# Mutations in a nanobody directed at a Chitinophagaceae molecular chaperone

The target was a molecular chaperone from Chitinophagaceae, possibly a single domain of it: MKYYLCTLSALLLVSLSVSAQKVGIQPSILEFHVVPGVTESQVIRISNMSEAKVSFQAYLADWLRDSTGAHHYYKPDTLSRSCASWVAIDKNFIEVEPGKTEELVVRLQAPLDTKLFKQMKWAMLFLQSAEEQDSADRKNKQFNTKIKELLRVGVHIYQTPPAVTQMSAKAVTLKPVDGEKNAYDLYMVNTGETMLQCKAHLEVTNVATGAAFKLDKIEFPVFPDGKRTVRLVIPDTVPKGKYSALAILDIGEDASLEAIERTIEVK

The starting binder was a 117-residue nanobody (VHH): QVQLVESGGGLVQSGDSLRLSCTASGRLSRFRRVGWYRQAPGKRRELVADILGESPPYYADSVKGRFTISRDNTKDTVYLQMNSLKPEDTAVYYCNAGDSGGRKDYWGKGTQVTVSS

Modelled complex:
């Protein structure tokens, strides 16, 4: 089980990098399991596949996901679940020459206070473009519109103490989406101690004919105590009619599935 | 505005001890992270030791057991006690301070430490 979780994280990071054509940053998630007074290190690799030197400022933030999955950022050490104040980075300005890879060492230096190891904690490490406009570019704004966009890439830092292992969730409601044909919002809550990598899908059975369809899964993460609404869409390939719909919430291989059922009309 | 000034470097023999001091022009207590880095000729700057908040001090493997970092916020000073010095410890040593968020760091100008055989 432990090896499979690490493998899945690495594969996801490689496949999802938007900056792979110019700048690659790996990994996008650092998972730590420190105990009181222990320091562990991990390395972020920043690869420059462009023709110009790139520069980044590295800094920490606190963050949460809201019920839609959107991120909200705060100054470090603001939130009770923050481990940002435990993170040390060896340099906060990183330059990468064309065609080169630079390493950023990230240390998680755990305090001695054992009370701080009863819950999962997390932080965000941002790598933000440090490019400045040249003086010539400022003088020639009417001719030169090459205003470079700031690139900000977030590396997630997760601290899950070894004893913090409980996984549980509830599927709370399944409601039709106002103004949308054949779409349903599943509302769920993470009632466990760890971050959950949830998978949800619909299984629909025609009440008249017994025809059954297992629909595509949607995957989404949810922090401890987190709430999430996800949209489950019934494709046009499902024939019109009255169905028994079962929304299934899967939170992991060894955990019980959560489910919620309702009768629906596919139009 | 904060300035960091290192002192205590010099030329010593292998096996000797030195104590480096770094005095801040402002209140050191505002900084959650303080530390020492070093740079030998032709090498990248490397972390030697740091203090981060309430966590135990961190030491590079090459100096663990020989070097001790401490801070005295009443004197606005960071110390590096270097025992059992080796020629491989020869470098310019830099004092560093910053907040836990990493947005702003302050660096001293450095002090030379040279360890002869």
């Amino acid at each position: 089980m432990k090896y499979y979780l690490c493998t899945l994280s690495a594969l996801l990071l490689v496949s999802l990098s938007v900056s792979a054509q110019k700048v690659g940053i790996q990994p996008s998630i650092l998972e730590f399991h420190v105990v009181p007074g222990v320091t562990e290190s991990q390395v972020i690799r920043i690869s420059n596949m462009s023709e110009a030197k790139v520069s980044f400022q590295a800094y920490l933030a606190d963050w949460l996901r809201d019920s839609t999955g959107a991120h909200h950022y705060y100054k470090p050490d603001t939130l009770s679940r923050s481990c940002a104040s435990w993170v040390a980075i060896d340099k906060n300005f990183i330059e990468v020459e064309p065609g080169k890879t630079e390493e950023l060492v990230v240390r998680l230096q755990a305090p001695l206070d054992t009370k701080l190891f009863k819950q999962m904690k997390w932080a965000m490490l941002f790598l933000q473009s440090a490019e400045e406009q040249d003086s010539a570019d400022r003088k020639n704004k009417q001719f030169n519109t090459k205003i470079k966009e700031l690139l900000r890439v977030g590396v997630h830092i997760y601290q899950t103490p070894p004893a913090v292992t409980q996984m549980s969730a509830k599927a709370v409601t399944l409601k039709p989406v106002d103004g949308e044909k054949n779409a349903y919002d599943l509302y769920m809550v993470n009632t466990g101690e760890t971050m959950l990598q949830c998978k949800a899908h619909l299984e629909v059975t025609n009440v008249a004919t017994g025809a059954a369809f297992k629909l595509d899964k949607i995957e989404f993460p949810v922090f401890p105590d987190g709430k999430r609404t996800v949209r489950l869409v019934i494709p046009d390939t499902v024939p019109k009619g009255k169905y028994s719909a079962l929304a299934i919430l899967d939170i992991g291989e060894d955990a019980s599935l959560e489910a919620i059922e309702r009768t629906i009309e596919v139009k | 505005q904060v300035q960091l000034v290192e002192s205590g470097g010099g030329l010593v023999q292998s096996g000797d001890s030195l104590r480096l001091s770094c005095t801040a022009s402002g209140r050191l207590s505002r900084f959650r992270r303080v530390g020492w880095y070093r740079q030998a000729p032709g090498k990248r700057r490397e972390l030697v030791a740091d203090i981060l908040g309430e966590s135990p001090p961190y030491y590079a493997d090459s100096v663990k057991g020989r070097f001790t970092i401490s801070r005295d916020n009443t004197k606005d000073t960071v110390y590096l006690q270097m025992n059992s010095l080796k020629p491989e410890d020869t470098a310019v040593y830099y004092c560093n301070a910053g907040d836990s968020g990493g947005r702003k760091d302050y660096w001293g100008k450095g002090t030379q430490v040279t360890v002869s055989s």

The site consisted mainly of target strands, including Q57–L60, V87–I89, R107 and Q109, bordered by helical S85 and W86 and by loops carrying P76, D90–N92 and P111. Numbering is sequential along each chain and follows no antibody scheme. All structures and binding changes described here were computed, not measured. Each trial was built on and compared with the best design so far, termed the template.

## Trial 1: S55L

S55L, in CDR2, strengthened predicted binding and became the template. The serine had packed against target Q109 and hydrogen-bonded to its backbone. Leucine gave up that bond but reached target P111 as well, while the backbone of binder P56 gained a bond to Q109. A larger nonpolar side chain plausibly suited the proline ring, although other contacts also shifted, including a new bond from binder D105 to target N92.

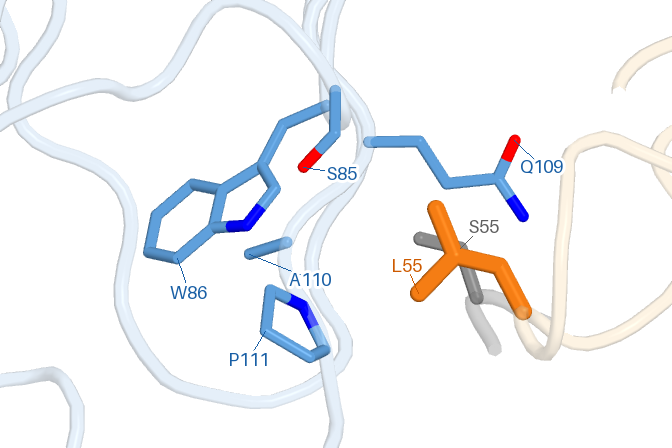
S55L near target Q109 and P111, with the old side chain in gray, the new in orange and target residues in blue. These views use one predicted model apiece and draw its polar contacts as dashes; a bond that most other predictions lack is treated as absent in the text.

## Trial 2: G101M

Predicted binding was weaker with G101M, in CDR3, and the template was kept. The glycine had formed a backbone hydrogen bond with target L60. Methionine instead lay against target L60, P76, D77, A84 and S85, and binder R32 lost a salt bridge to D77. Accommodating the long side chain may have displaced the loop.

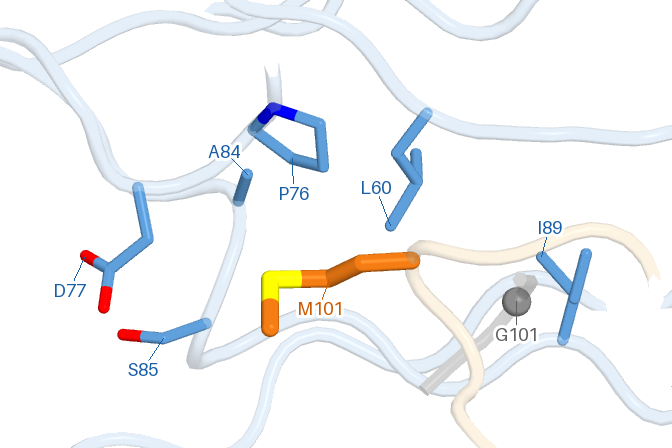
G101M among target L60, P76, D77, A84 and S85.

## Trial 3: G98Q

The CDR3 mutation G98Q gave stronger predicted binding and was carried forward. Glycine had made no lasting contact, and glutamine only grazed target N92. Elsewhere, binder R32 exchanged its salt bridge with target D77 for hydrogen bonds to the backbone of target A84 and V87, and the binder R103 backbone bonded to target Q57. The benefit was probably indirect, perhaps through a less flexible loop.

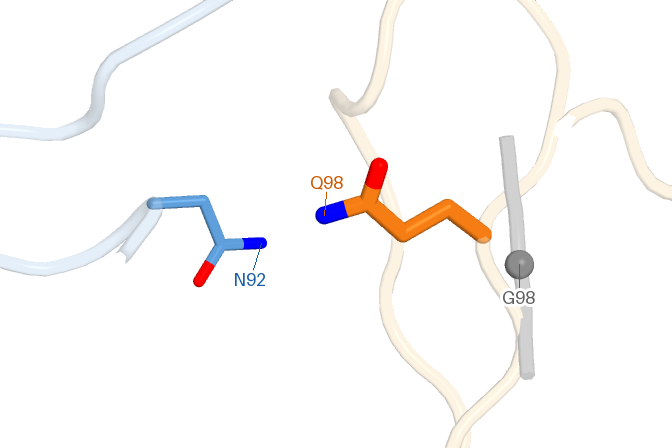
G98Q beside target N92.

## Trial 4: G101N

G101N left predicted binding essentially unchanged and was not adopted. The backbone bond to target L60 disappeared, and asparagine merely brushed target L60, K75 and P76. Loss of that bond alone was therefore unlikely to explain the methionine result.

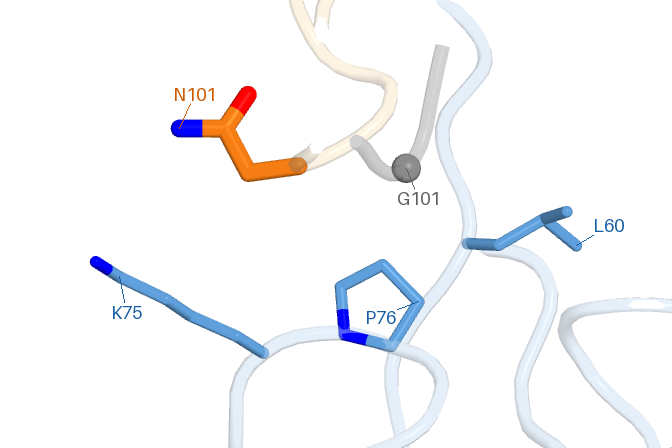
G101N with target L60, K75 and P76.

## Trial 5: Y58L

With Y58L, in CDR2, predicted binding weakened, so tyrosine stayed. Its ring had rested on target T39 and R107, whereas leucine touched only R107. More distant interactions also disappeared, including the hydrogen bond from binder Y37 to the target D90 backbone and the salt bridge from binder R44 to target E102. A branched side chain may have seated less well against arginine than a flat ring.

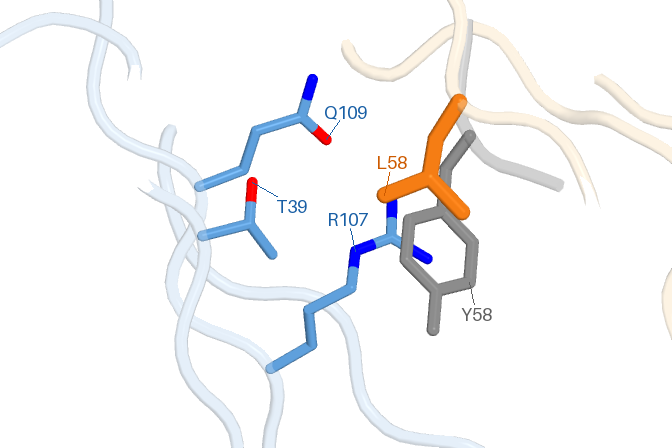
Y58L with target T39, R107 and Q109.

## Trial 6: D50R

D50R, in CDR2, made predicted binding far weaker and was discarded. The aspartate had formed a salt bridge with target R107. The variant could not be placed reliably on the target, so its contacts were unknown, but a bulky positive residue facing R107 would be expected to replace attraction with repulsion.

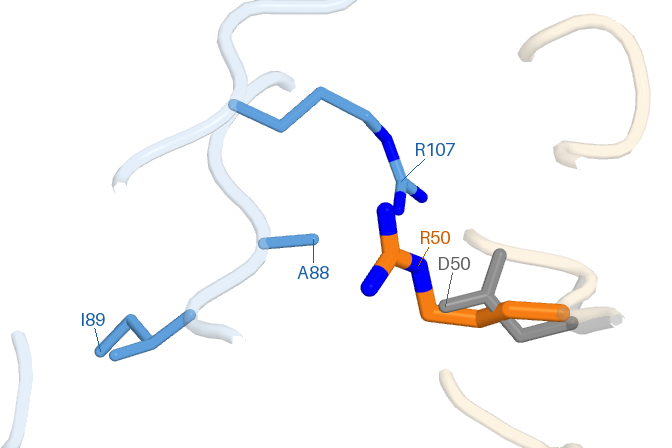
D50R laid onto the template's pose, near target A88, I89 and R107.

## Trial 7: R32P

Predicted binding was far weaker for the CDR1 mutation R32P, which was rejected. Arginine had hydrogen-bonded to the backbone of target A84 and V87, while the variant yielded no trustworthy complex. Proline cannot donate such bonds and also restricts the backbone, so lost contacts or a distorted loop could have been responsible.

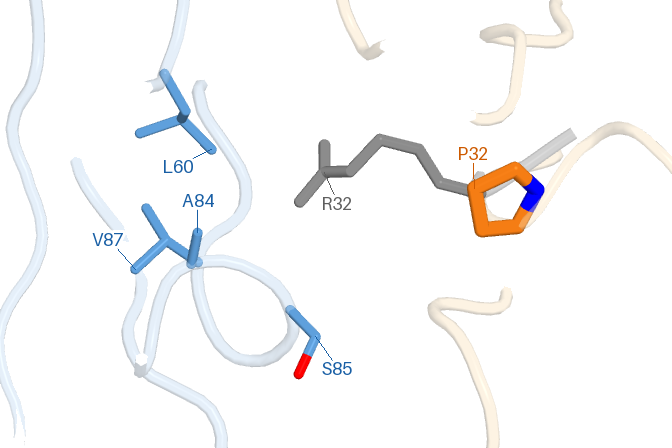
R32P laid onto the template's pose, near target L60, A84, S85 and V87.

## Trial 8: S100T

S100T, in CDR3, made no appreciable difference to predicted binding, and the template stood. Both residues only skimmed target P76, leaving the added methyl group little to do. Binder R44 lost its salt bridge with target E102 but also moved away from the like-charged target K91, changes that may have offset each other.

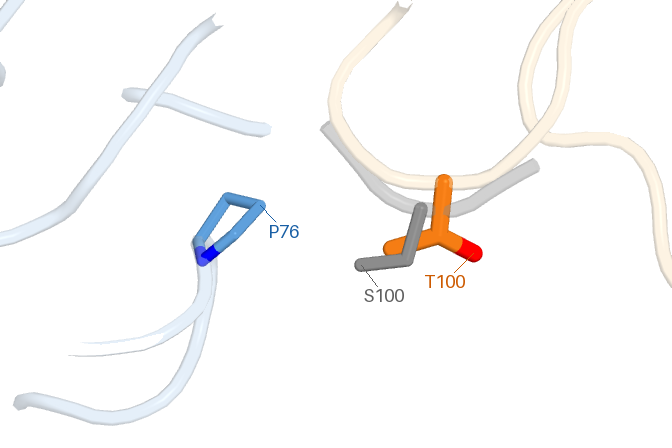
S100T beside target P76.

## Trial 9: L55V

L55V weakened predicted binding, and leucine was retained. Valine still packed on target Q109 and P111 and added A110, but the backbone bond from binder P56 to target Q109 was lost. That bond had also been absent with serine, suggesting that leucine's length or shape helped to position the loop.

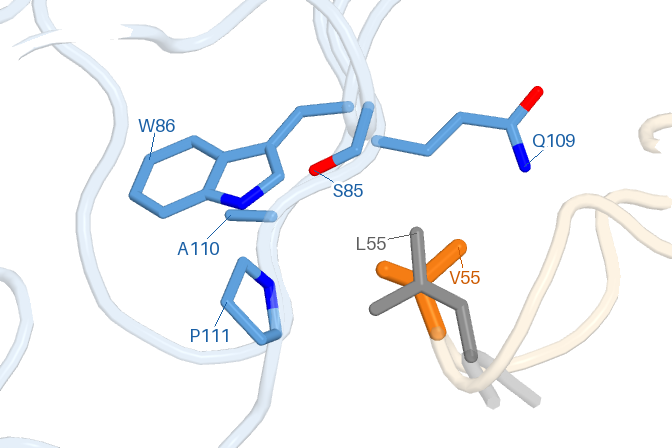
L55V with target Q109, A110 and P111.

## Trial 10: D105S

Stronger predicted binding followed D105S, in CDR3, which entered the template. Aspartate had hydrogen-bonded to target N92, whereas serine made only slight contact, and binder R32 lost its bond to target A84. These losses did not explain the gain. One possibility was that a negative charge was costly to shield from water here.

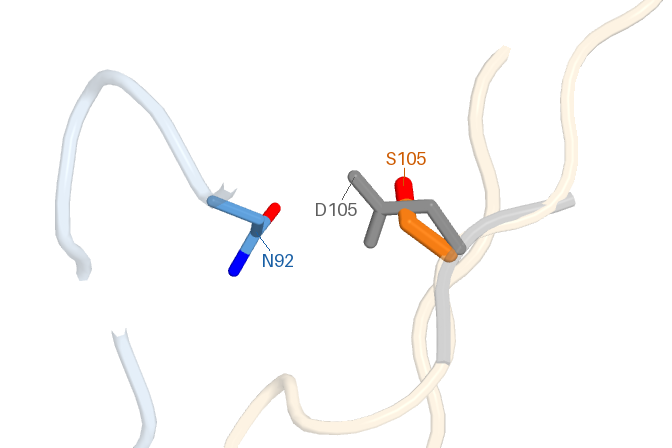
D105S beside target N92.

## Trial 11: R30D

R30D, in CDR1, strengthened predicted binding and was carried forward. Neither residue made a persistent contact with the target, so the interface offered no direct explanation. The charge reversal may have altered long-range electrostatics or the conformation of the loop.

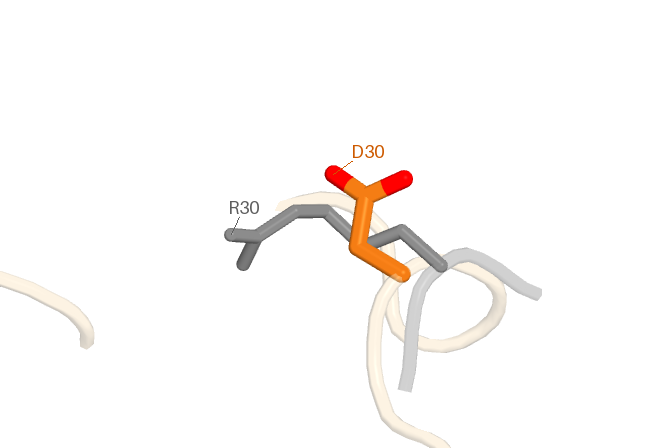
R30D, with no target residue close enough to be drawn.

## Trial 12: S105N

Predicted binding held level with S105N, so serine remained. In the current template, serine both packed on and hydrogen-bonded to target N92, and asparagine did the same. Since asparagine resembles aspartate in size, this supported the inference that charge had been the earlier liability.

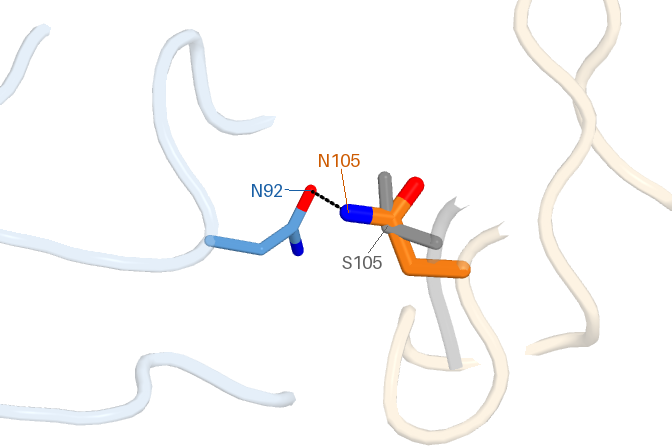
S105N beside target N92.

## Trial 13: G101N

On the updated template, G101N gave weaker predicted binding and was set aside. This time asparagine preserved the backbone bond to target L60 and packed against target P76, while binder R32 and R103 gained hydrogen bonds. The contacts did not account for the decline. Glycine may have allowed a favorable loop shape, to a degree that depended on the surrounding sequence.

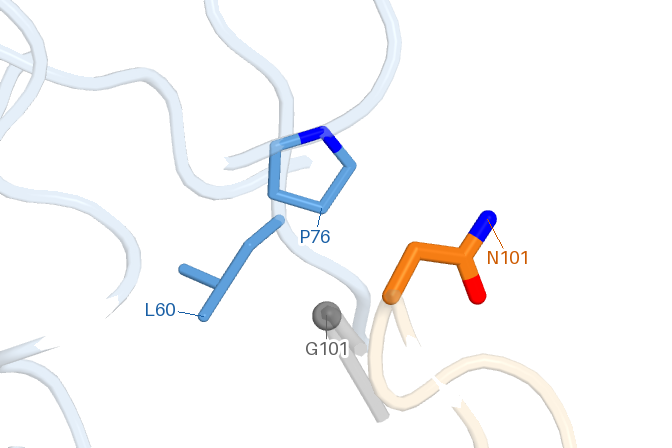
G101N with target L60 and P76.

## Trial 14: Y58H

Y58H produced about the same predicted binding, and the template was unchanged. Like leucine, histidine lost target T39 and kept R107, yet it carried no comparable penalty. A flat aromatic ring against the arginine thus appeared to matter more than reaching T39.

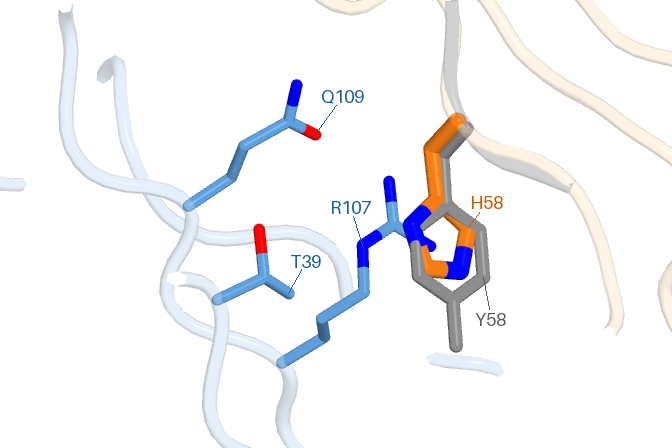
Y58H with target T39, R107 and Q109.

## Trial 15: L52F

Predicted binding weakened with L52F, in CDR2, and the mutation was dropped. Leucine had packed on target W86 and V87, and phenylalanine extended this to S85 and A88. Despite the wider contact, the larger, rigid ring may have fitted poorly against the adjoining helix and strand.

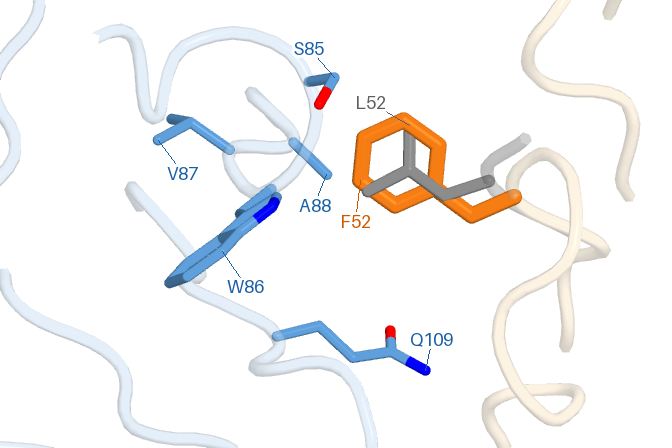
L52F against target S85, W86, V87 and A88.

## Trial 16: R103L

R103L, in CDR3, had little effect on predicted binding and was not kept. Leucine preserved the backbone bond to target Q57 and the packing on target Y59, and also packed on Q57. Arginine had probably contributed through its backbone and aliphatic stem rather than its charge.

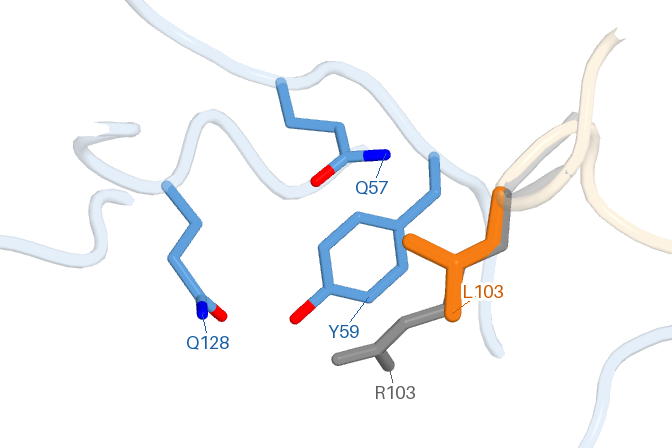
R103L with target Q57, Y59 and Q128.

## Trial 17: S105P

S105P left predicted binding much as it was, and serine was again retained. Proline packed on target N92 without the serine's hydrogen bond. That bond therefore seemed dispensable, consistent with the position favoring an uncharged residue.

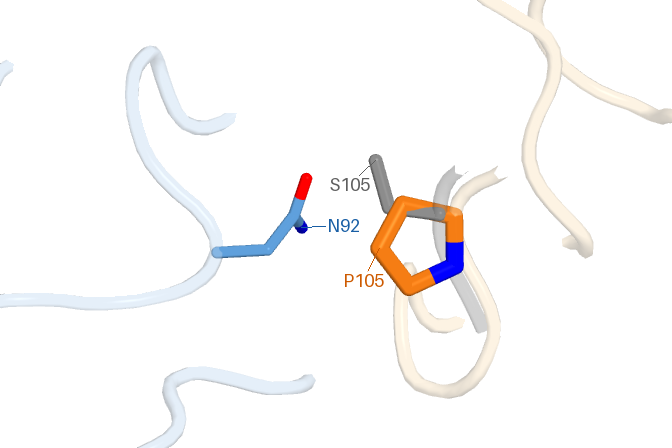
S105P beside target N92.

## The resulting design

The best design carried R30D/S55L/G98Q/D105S. Its predicted binding was far stronger than that of the starting nanobody, and its interface was modelled with confidence.

Its sequence was: QVQLVESGGGLVQSGDSLRLSCTASGRLSDFRRVGWYRQAPGKRRELVADILGELPPYYADSVKGRFTISRDNTKDTVYLQMNSLKPEDTAVYYCNAQDSGGRKSYWGKGTQVTVSS

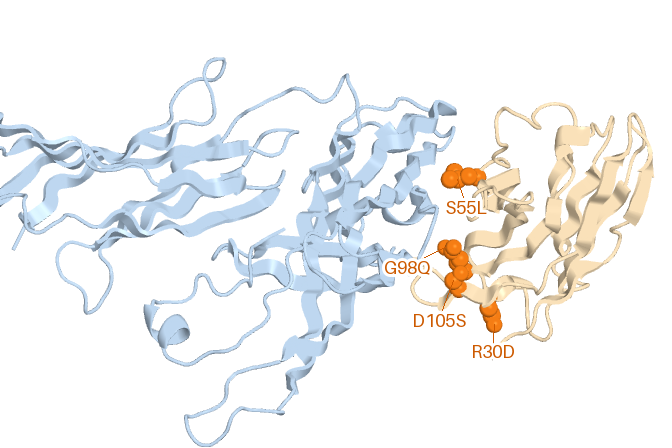
The final complex, with the target in pale blue, the binder in pale orange and side chains that differ from the start as orange spheres.

## What the target wants from a binder

The predictions favored a CDR2 matched in both charge and shape: acidic D50 opposite target R107, an aromatic ring at binder position 58 against the same arginine, and leucines at positions 52 and 55 on target W86/V87 and Q109/P111, respectively. In CDR1, they favored keeping R32, which finally rested on target S85. Binder R33, Y37 and R44 also contacted the target but were never varied.

CDR3 engaged target Q57, L60 and N92 largely through its backbone. The predictions favored glycine at binder position 101 and an uncharged residue at 105, and accepted either arginine or leucine at 103 against target Y59. Q98 and D30 were also favored despite having little or no direct contact.

The predictions argued against arginine at binder position 50, proline at 32, phenylalanine at 52, serine or valine at 55, leucine at 58, aspartate at 105, and methionine or, less consistently, asparagine at 101. Touching more of the target did not by itself strengthen predicted binding.